# Designing a minibinder against an acylphosphatase

The surface this binder covers is one face of a helix, together with nearby loops and a bit of strand, on an acylphosphatase from an Acidobacteriota bacterium. It mixes exposed aromatic rings and methionines with charged side chains.

Target sequence: MVARRFLITGQVQEVGYRFFVLRAAARHQVLGTVTNHPDGSVEVIAEGDRQAMADFKNDLATGPMMAEVTDIDETDIPVTGLFRDFRVDH

The starting minibinder, 87 residues long: SPPPPGPDEEIEAEVPSDEELYRDFPGLRGRTREQIARYGRAGRALLNLLETREFLRGRIVTARLLADFREWYARVKAEMDAAVRAQ

A model of the two together, with the target as the first chain:
Amino acid sequence: MVARRFLITGQVQEVGYRFFVLRAAARHQVLGTVTNHPDGSVEVIAEGDRQAMADFKNDLATGPMMAEVTDIDETDIPVTGLFRDFRVDH
Amino acid sequence: SPPPPGPDEEIEAEVPSDEELYRDFPGLRGRTREQIARYGRAGRALLNLLETREFLRGRIVTARLLADFREWYARVKAEMDAAVRAQ
Repeated sequence: MVARRFLITGQVQEVGYRFFVLRAAARHQVLGTVTNHPDGSVEVIAEGDRQAMADFKNDLATGPMMAEVTDIDETDIPVTGLFRDFRVDH
Repeated sequence: SPPPPGPDEEIEAEVPSDEELYRDFPGLRGRTREQIARYGRAGRALLNLLETREFLRGRIVTARLLADFREWYARVKAEMDAAVRAQ
């Protein structure tokens, strides 16, 4: 089990990026949250298997077909084991 | 009938029907993804909305998530109407 924080920048808000992330998390069985930040970035907190995390990251970098992801800042974080699903945070 | 669900209650997602979708997005009928994308940001949002609609169909989700989807749907409709009008 590994845990990551991703900060995604680009044209990623108001194009349904958070719903895309929710779909990707379900596909890879990743738990955590996705949140819009006021500066236009999107933050993802994720816990899962190491290979699932790598595949999930690839989906985040691609985004939905029409999103423009310009950068992803990835940080290793401690695994908490506290997530029971993947949610859109408000 | 049962009481309305609270925001954290899990329910089976009810997504817009094809008929509702074509009523809200009349230009969608008979168009390719590339043709829809020509509306710029609004078209790209619509394509993502369509994929999310298929993902949500029949899934057990929170009532809050479904309400967020409906709010996003309304915004995409407004943006698409404006984009169509600008042509």

The target's helix presents R18, F19, F20, L22, R23 and A26. Around it lie a loop carrying E14 to G16, another carrying P64 to M66, and the end of the chain with V88 and H90. The binder meets this surface with its third and fourth helices.

At each step a script makes one or more swaps in the baseline, the best design so far. Every structure and outcome here comes from computation, and none from measurement.

Step 1. Swapping E51D, F55V and T62Y into the binder is predicted to reduce affinity sharply. In the baseline, E51 on helix 3 forms a salt bridge with the target's R23, and F55 lies against the target's R23 and A26. The binder's T62, in a loop, has no lasting contact. The variant cannot be placed reliably on the target. Shorter side chains at 51 and 55 may fall short of R23, but no single swap can be blamed. The starting design stays.

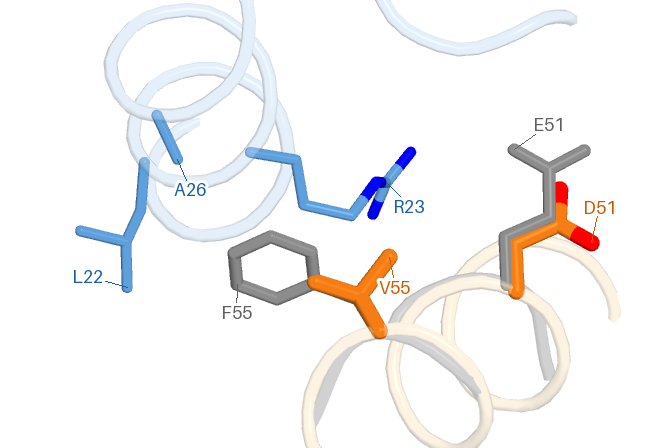
F55V and E51D, overlaid on the earlier design's pose, with old side chains in gray, new ones in orange and the target's L22, R23 and A26 in blue. Each close-up shows one of several predicted models, with close polar atoms joined by dashes; a bond that most other predictions lack is treated as absent in the text.

Step 2. For N48L, the affinity prediction shows no real departure from the baseline. N48, on the binder's helix 3, hydrogen bonds to the target's R23 and to the backbone of V15 and G16, and touches P64. Leucine gives up those bonds and rests against G16 and P64. Nonpolar contact seems to make up for the lost polar interactions. The swap is not kept.

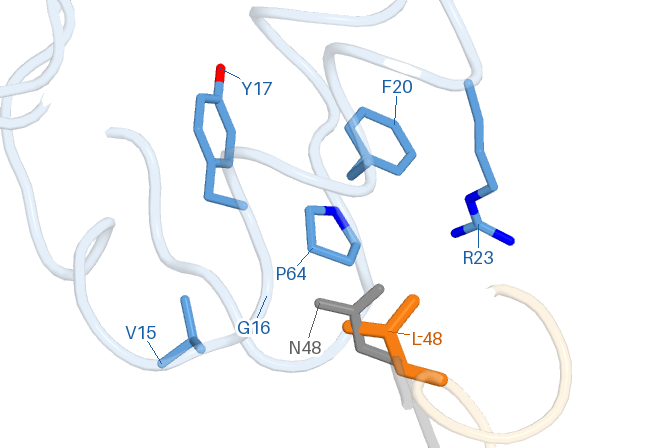
N48L beside the target's V15, G16, Y17, F20, R23 and P64.

Step 3. N48F likely makes a better binder than the baseline, by the prediction. Phenylalanine also gives up the hydrogen bonds, but it reaches further than leucine, meeting the target's F20, R23 and M66 as well as G16 and P64. A broad ring plausibly fills the space between the target's helix and loops more completely. F48 joins the baseline.

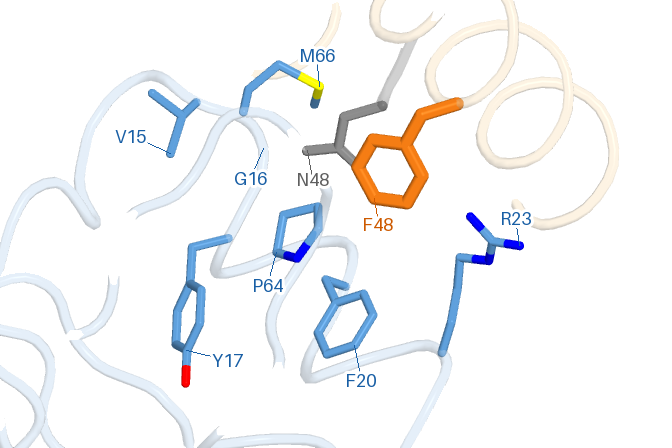
N48F among the target's V15, G16, Y17, F20, R23, P64 and M66.

Step 4. In the modelled complex, Y73M is an affinity-enhancing swap. Neither tyrosine nor methionine at this helix 4 position keeps in contact with the target, so direct contacts do not explain the gain. Nearby, the binder's R75 picks up a hydrogen bond to the backbone of the target's E14, which may reflect a small shift in how the helix sits. M73 is carried forward.

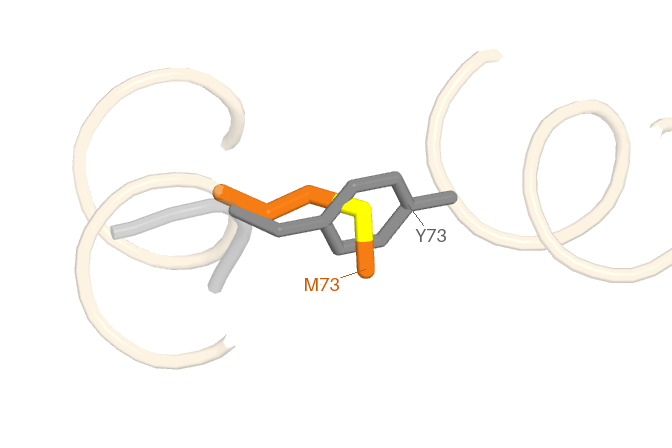
Y73M, with no target residue near enough to be drawn.

Step 5. With D68E, computed affinity stays about level with the baseline. In the current model, D68 on the binder's helix 4 forms a salt bridge with the target's R18, hydrogen bonds to H90 and touches F19. Glutamate loses the F19 contact but keeps the polar links, suggesting that the carboxylate matters more than its exact reach. D68 stays.

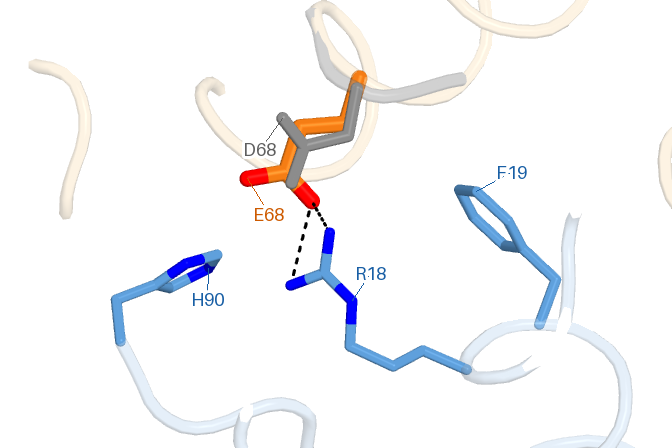
D68E with the target's R18, F19 and H90.

Step 6. F69Y is expected to bind on par with the baseline. The binder's F69, on helix 4, leans against the target's F19, and tyrosine does the same. Its added hydroxyl finds no partner on the target, so the ring appears to do the work in either case. The baseline keeps F69.

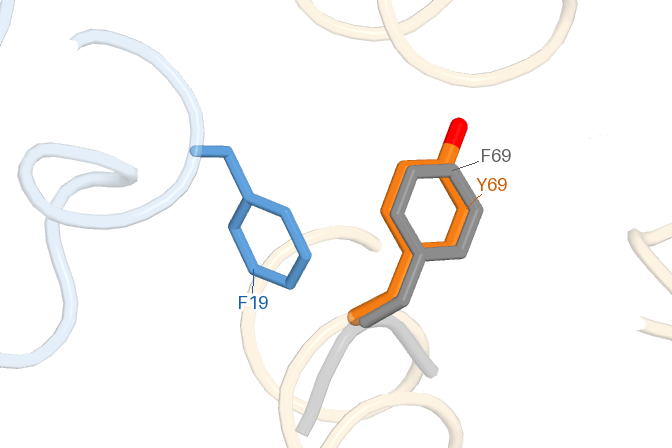
F69Y next to the target's F19.

Step 7. Together, F48Q, L65Y and R75Y cause a large drop in predicted affinity. In the baseline, the binder's F48 touches the target's F20, R23 and P64. On helix 4, L65 covers the target's F19 and V88, while R75 holds the target's E14 through a salt bridge and a backbone hydrogen bond. The variant has no dependable docked structure. Losing a ring, crowding a leucine site and removing a charge could each contribute. None of the swaps is kept.

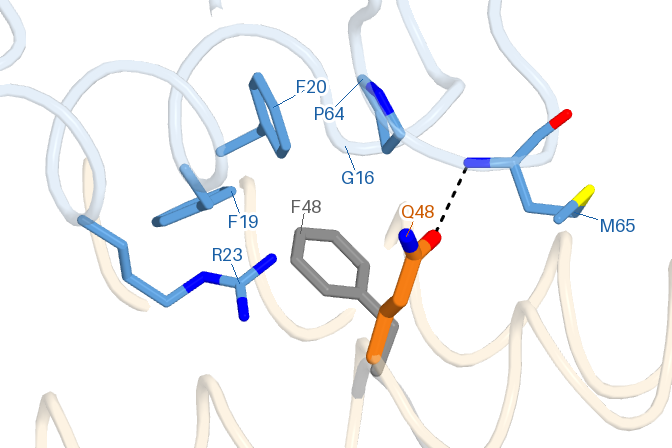
F48Q with the target's G16, F19, F20, R23, P64 and M65.

Step 8. For L65D, the prediction is a decline in affinity from the baseline. Aspartate still touches the target's V88 and adds a hydrogen bond to H90, but it loses leucine's contact with F19. The binder's E71 also ends up near the target's E14, bringing negative charges together. The new hydrogen bond probably cannot pay for that repulsion and for a charge on a greasy patch. L65 stays.

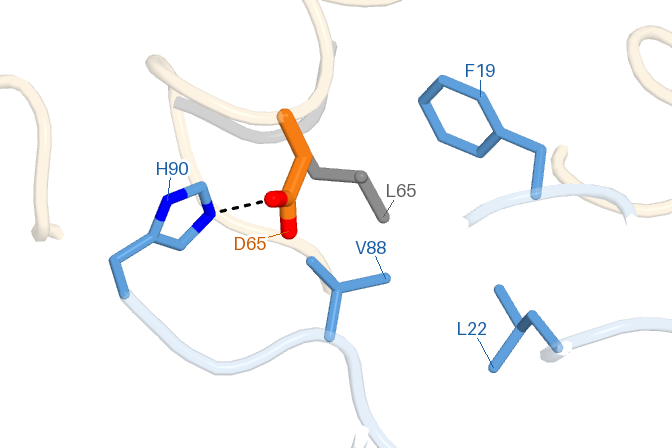
L65D beside the target's F19, L22, V88 and H90.

Step 9. With E10P, A42P and W72M, the design is predicted to bind better than the baseline. Proline at loop position 10 removes a salt bridge to the target's R87, and position 42 on helix 3 has no regular target contact before or after. On helix 4, W72 spans the target's V15, G16 and F19, whereas methionine touches only F19. Meanwhile the binder's F48 gains contact with the target's F19 and M66, and its T52 stops packing against R23, though it still hydrogen bonds to that target residue. A slimmer side chain at 72 may let F48 settle in, but this step alone cannot assign credit. All three swaps enter the baseline.

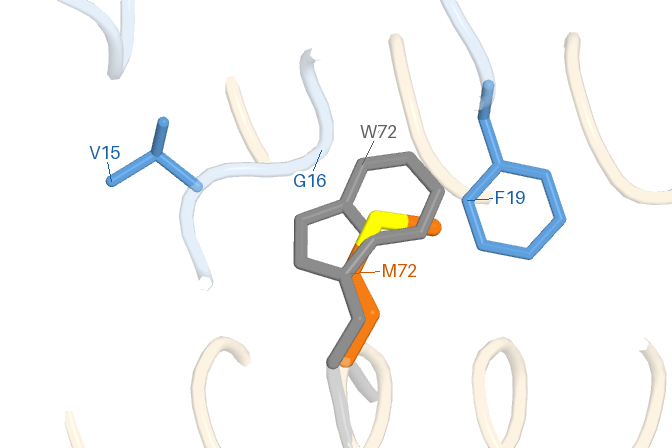
W72M with the target's V15, G16 and F19.

Step 10. In the modelled complex, T52N is a strongly affinity-reducing swap. T52, on the binder's helix 3, rests against the target's F19 and hydrogen bonds to R23, a mixed job that suits a side chain with a methyl and a hydroxyl. Asparagine is longer and more polar, and presumably cannot serve those neighbors together. No trustworthy pose emerges to check this, and T52 stays.

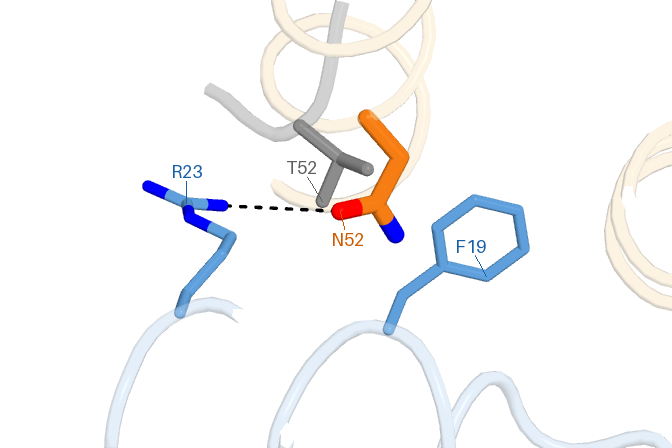
T52N alongside the target's F19 and R23.

Step 11. For R41N, R44K and D68A, computed affinity falls below the baseline. On the binder's helix 3, asparagine at 41 touches the target's M65 but lacks arginine's hydrogen bond to its backbone, while lysine at 44 preserves the contact with M65. Alanine at 68 still meets the target's F19 but loses R18 and H90. The missing polar links are a likely cause, although their shares cannot be separated. The baseline is unchanged.

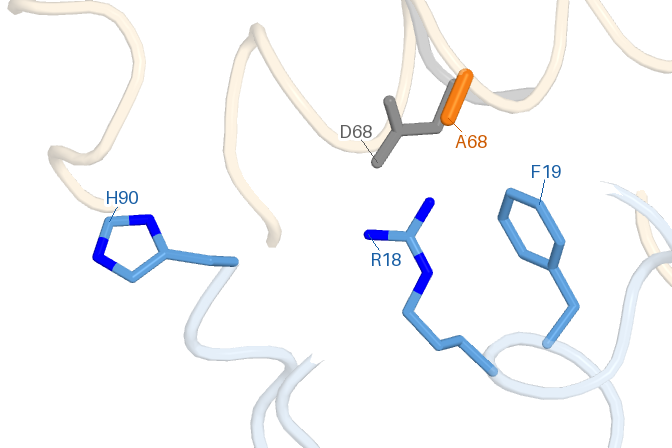
D68A with the target's R18, F19 and H90.

Step 12. D68T is expected to make a poorer binder than the baseline. Threonine keeps the contact with the target's F19 but makes neither the salt bridge to R18 nor the hydrogen bond to H90. Since glutamate was tolerated in step 5, this single swap points to the acidic group as the useful feature. A small neutral hydroxyl seems no substitute, and D68 remains.

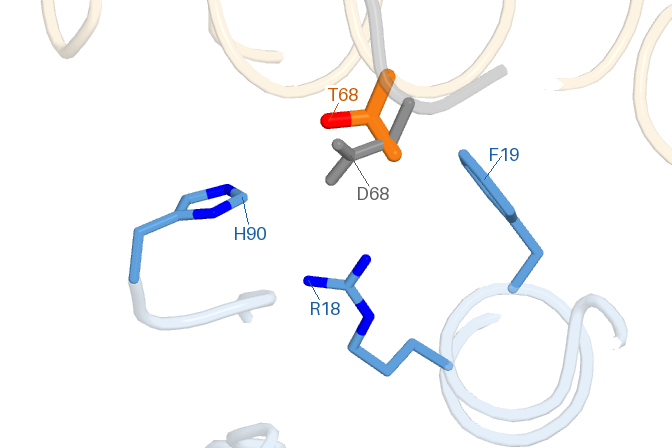
D68T near the target's R18, F19 and H90.

Step 13. F55L is predicted to reduce affinity for the target by a wide margin. The binder's F55 lies across the target's L22, R23 and A26, a stretch of helix where a flat ring can cover nonpolar side chains and the carbon stem of an arginine. With leucine, the binder's placement becomes uncertain. Hydrophobicity alone appears insufficient here without the ring's size and shape. F55 stays.

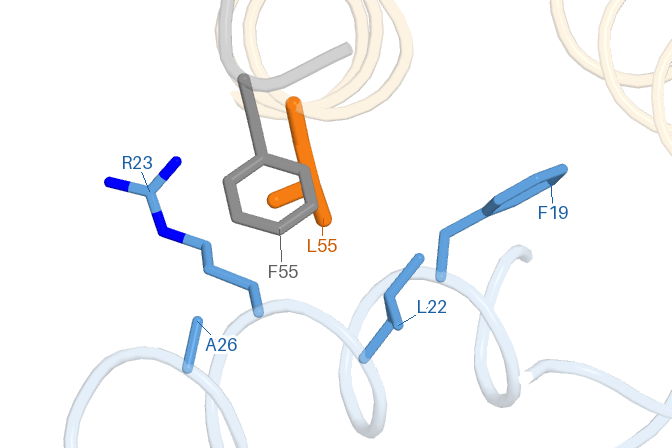
F55L with the target's F19, L22, R23 and A26.

Step 14. For F55V, L56I and D68E, the affinity prediction is a steep decline from the baseline. Valine at 55 reaches the target's R23 but loses L22 and A26. Isoleucine at 56, also on helix 3, keeps leucine's contact with the target's F19, and glutamate at 68 retains only the salt bridge to the target's R18. Elsewhere, the binder's T52 loses its hydrogen bond to R23, and its R75 no longer packs against the target's E14. Given steps 5 and 13, F55V is the leading suspect, though it is not isolated. The swaps are dropped.

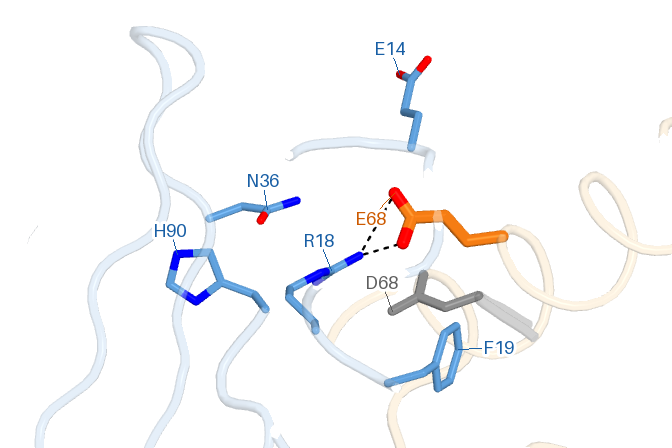
D68E with the target's E14, R18, F19, N36 and H90.

Step 15. D68Y likely makes a much poorer binder than the baseline, according to the prediction. Like threonine, tyrosine touches the target's F19 and gives up the links to R18 and H90. The contacts do not explain why this loss is larger, though a bulky ring may be harder to accommodate. The baseline keeps D68.

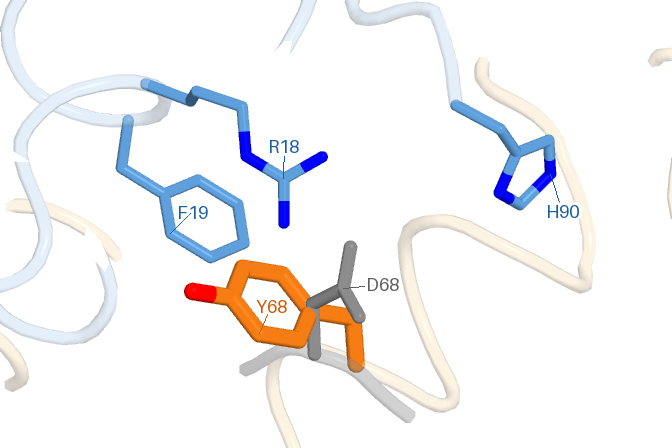
D68Y beside the target's R18, F19 and H90.

Step 16. In the modelled complex, R44K is an affinity-neutral swap. Arginine and lysine each lay a long side chain against the target's M65, so arginine's particular head group seems unnecessary. This suggests that the loss in step 11 came from R41N, D68A or both. The binder's R44 stays.

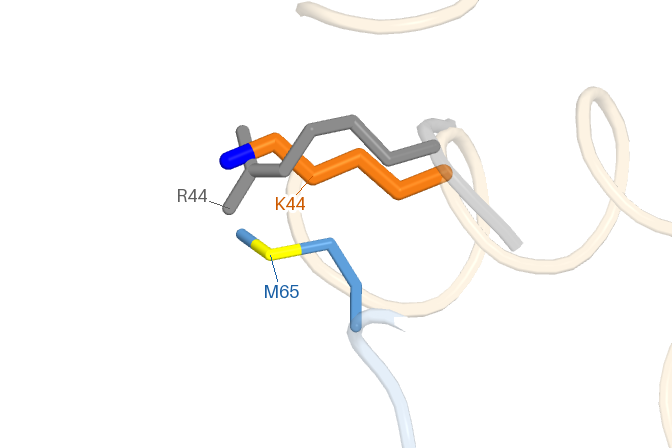
R44K next to the target's M65.

Step 17. With F55Y, R64I and F69T, computed affinity falls far below the baseline. These swaps add a hydroxyl to the ring covering the target's L22, R23 and A26, replace a helix 4 arginine that rests on the target's H90, and take a ring away from the target's F19. The prediction settles on no clear binding pose, so the responsible swap is unknown. None is carried forward.

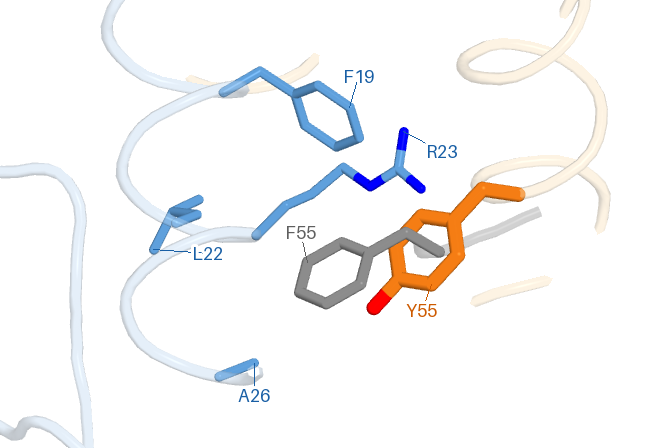
F55Y with the target's F19, L22, R23 and A26.

Step 18. M72W is expected to bind less well than the baseline. It reverses one swap from step 9 while leaving the prolines in place. Tryptophan regains the target's V15 and G16, and the binder's T52 again packs against the target's R23, but the binder's F48 loses the target's G16, F19 and M66. Methionine is thus favored in its own right, probably because it leaves room for F48. M72 stays.

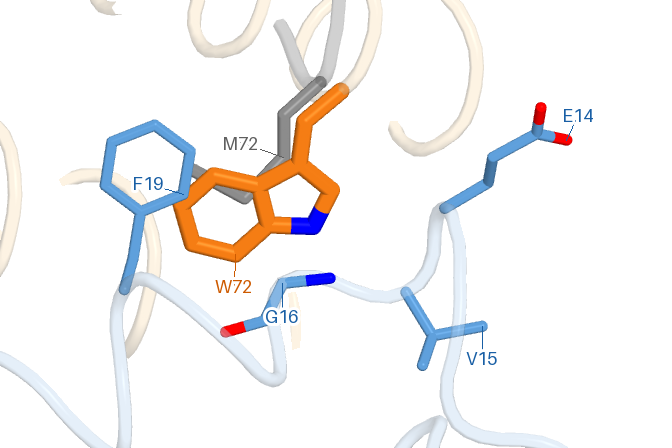
M72W among the target's E14, V15, G16 and F19.

The best design overall is the baseline set in step 9. It carries E10P, A42P, N48F, W72M and Y73M, has a confidently modelled interface, and is predicted to bind far better than the start.

Final sequence: SPPPPGPDEPIEAEVPSDEELYRDFPGLRGRTREQIARYGRPGRALLFLLETREFLRGRIVTARLLADFREMMARVKAEMDAAVRAQ

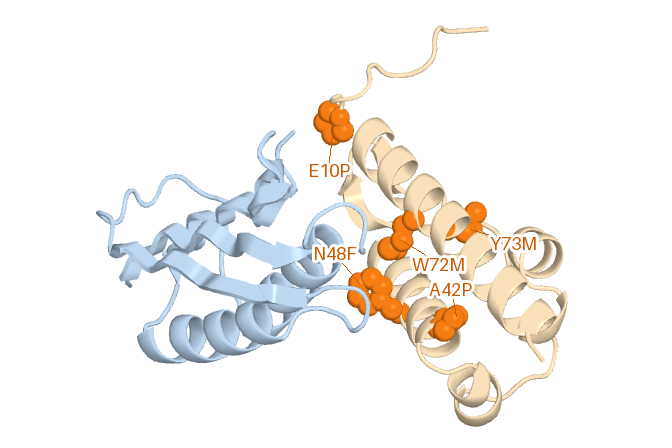
The final complex, with the target in pale blue, the binder in pale orange and the side chains that differ from the start as orange spheres.

Against this target, the predictions favor nonpolar packing around its exposed F19, supplied by the binder's F48, T52, L56, L65, F69 and M72. Binder positions 48 and 55 do best with phenylalanine, one reaching between the target's helix and loops and the other lying over its L22, R23 and A26. Position 52 suits threonine, which can pack and hydrogen bond at once. Position 69 accepts phenylalanine or tyrosine. Methionine is favored at 72, and also at 73 for reasons the contacts leave open.

Around that center, the models pair opposite charges: an acid at binder position 68 with the target's R18, the binder's E51 with the target's R23, and the binder's R75 with the target's E14. Of these, only 68 is tested alone. Either arginine or lysine serves at 44.

The predictions argue against shrinking the binder's F55, putting asparagine at 52 or aspartate at 65, removing the acid at 68, and placing tryptophan at 72, where its extra contacts appear to come at a neighbor's expense.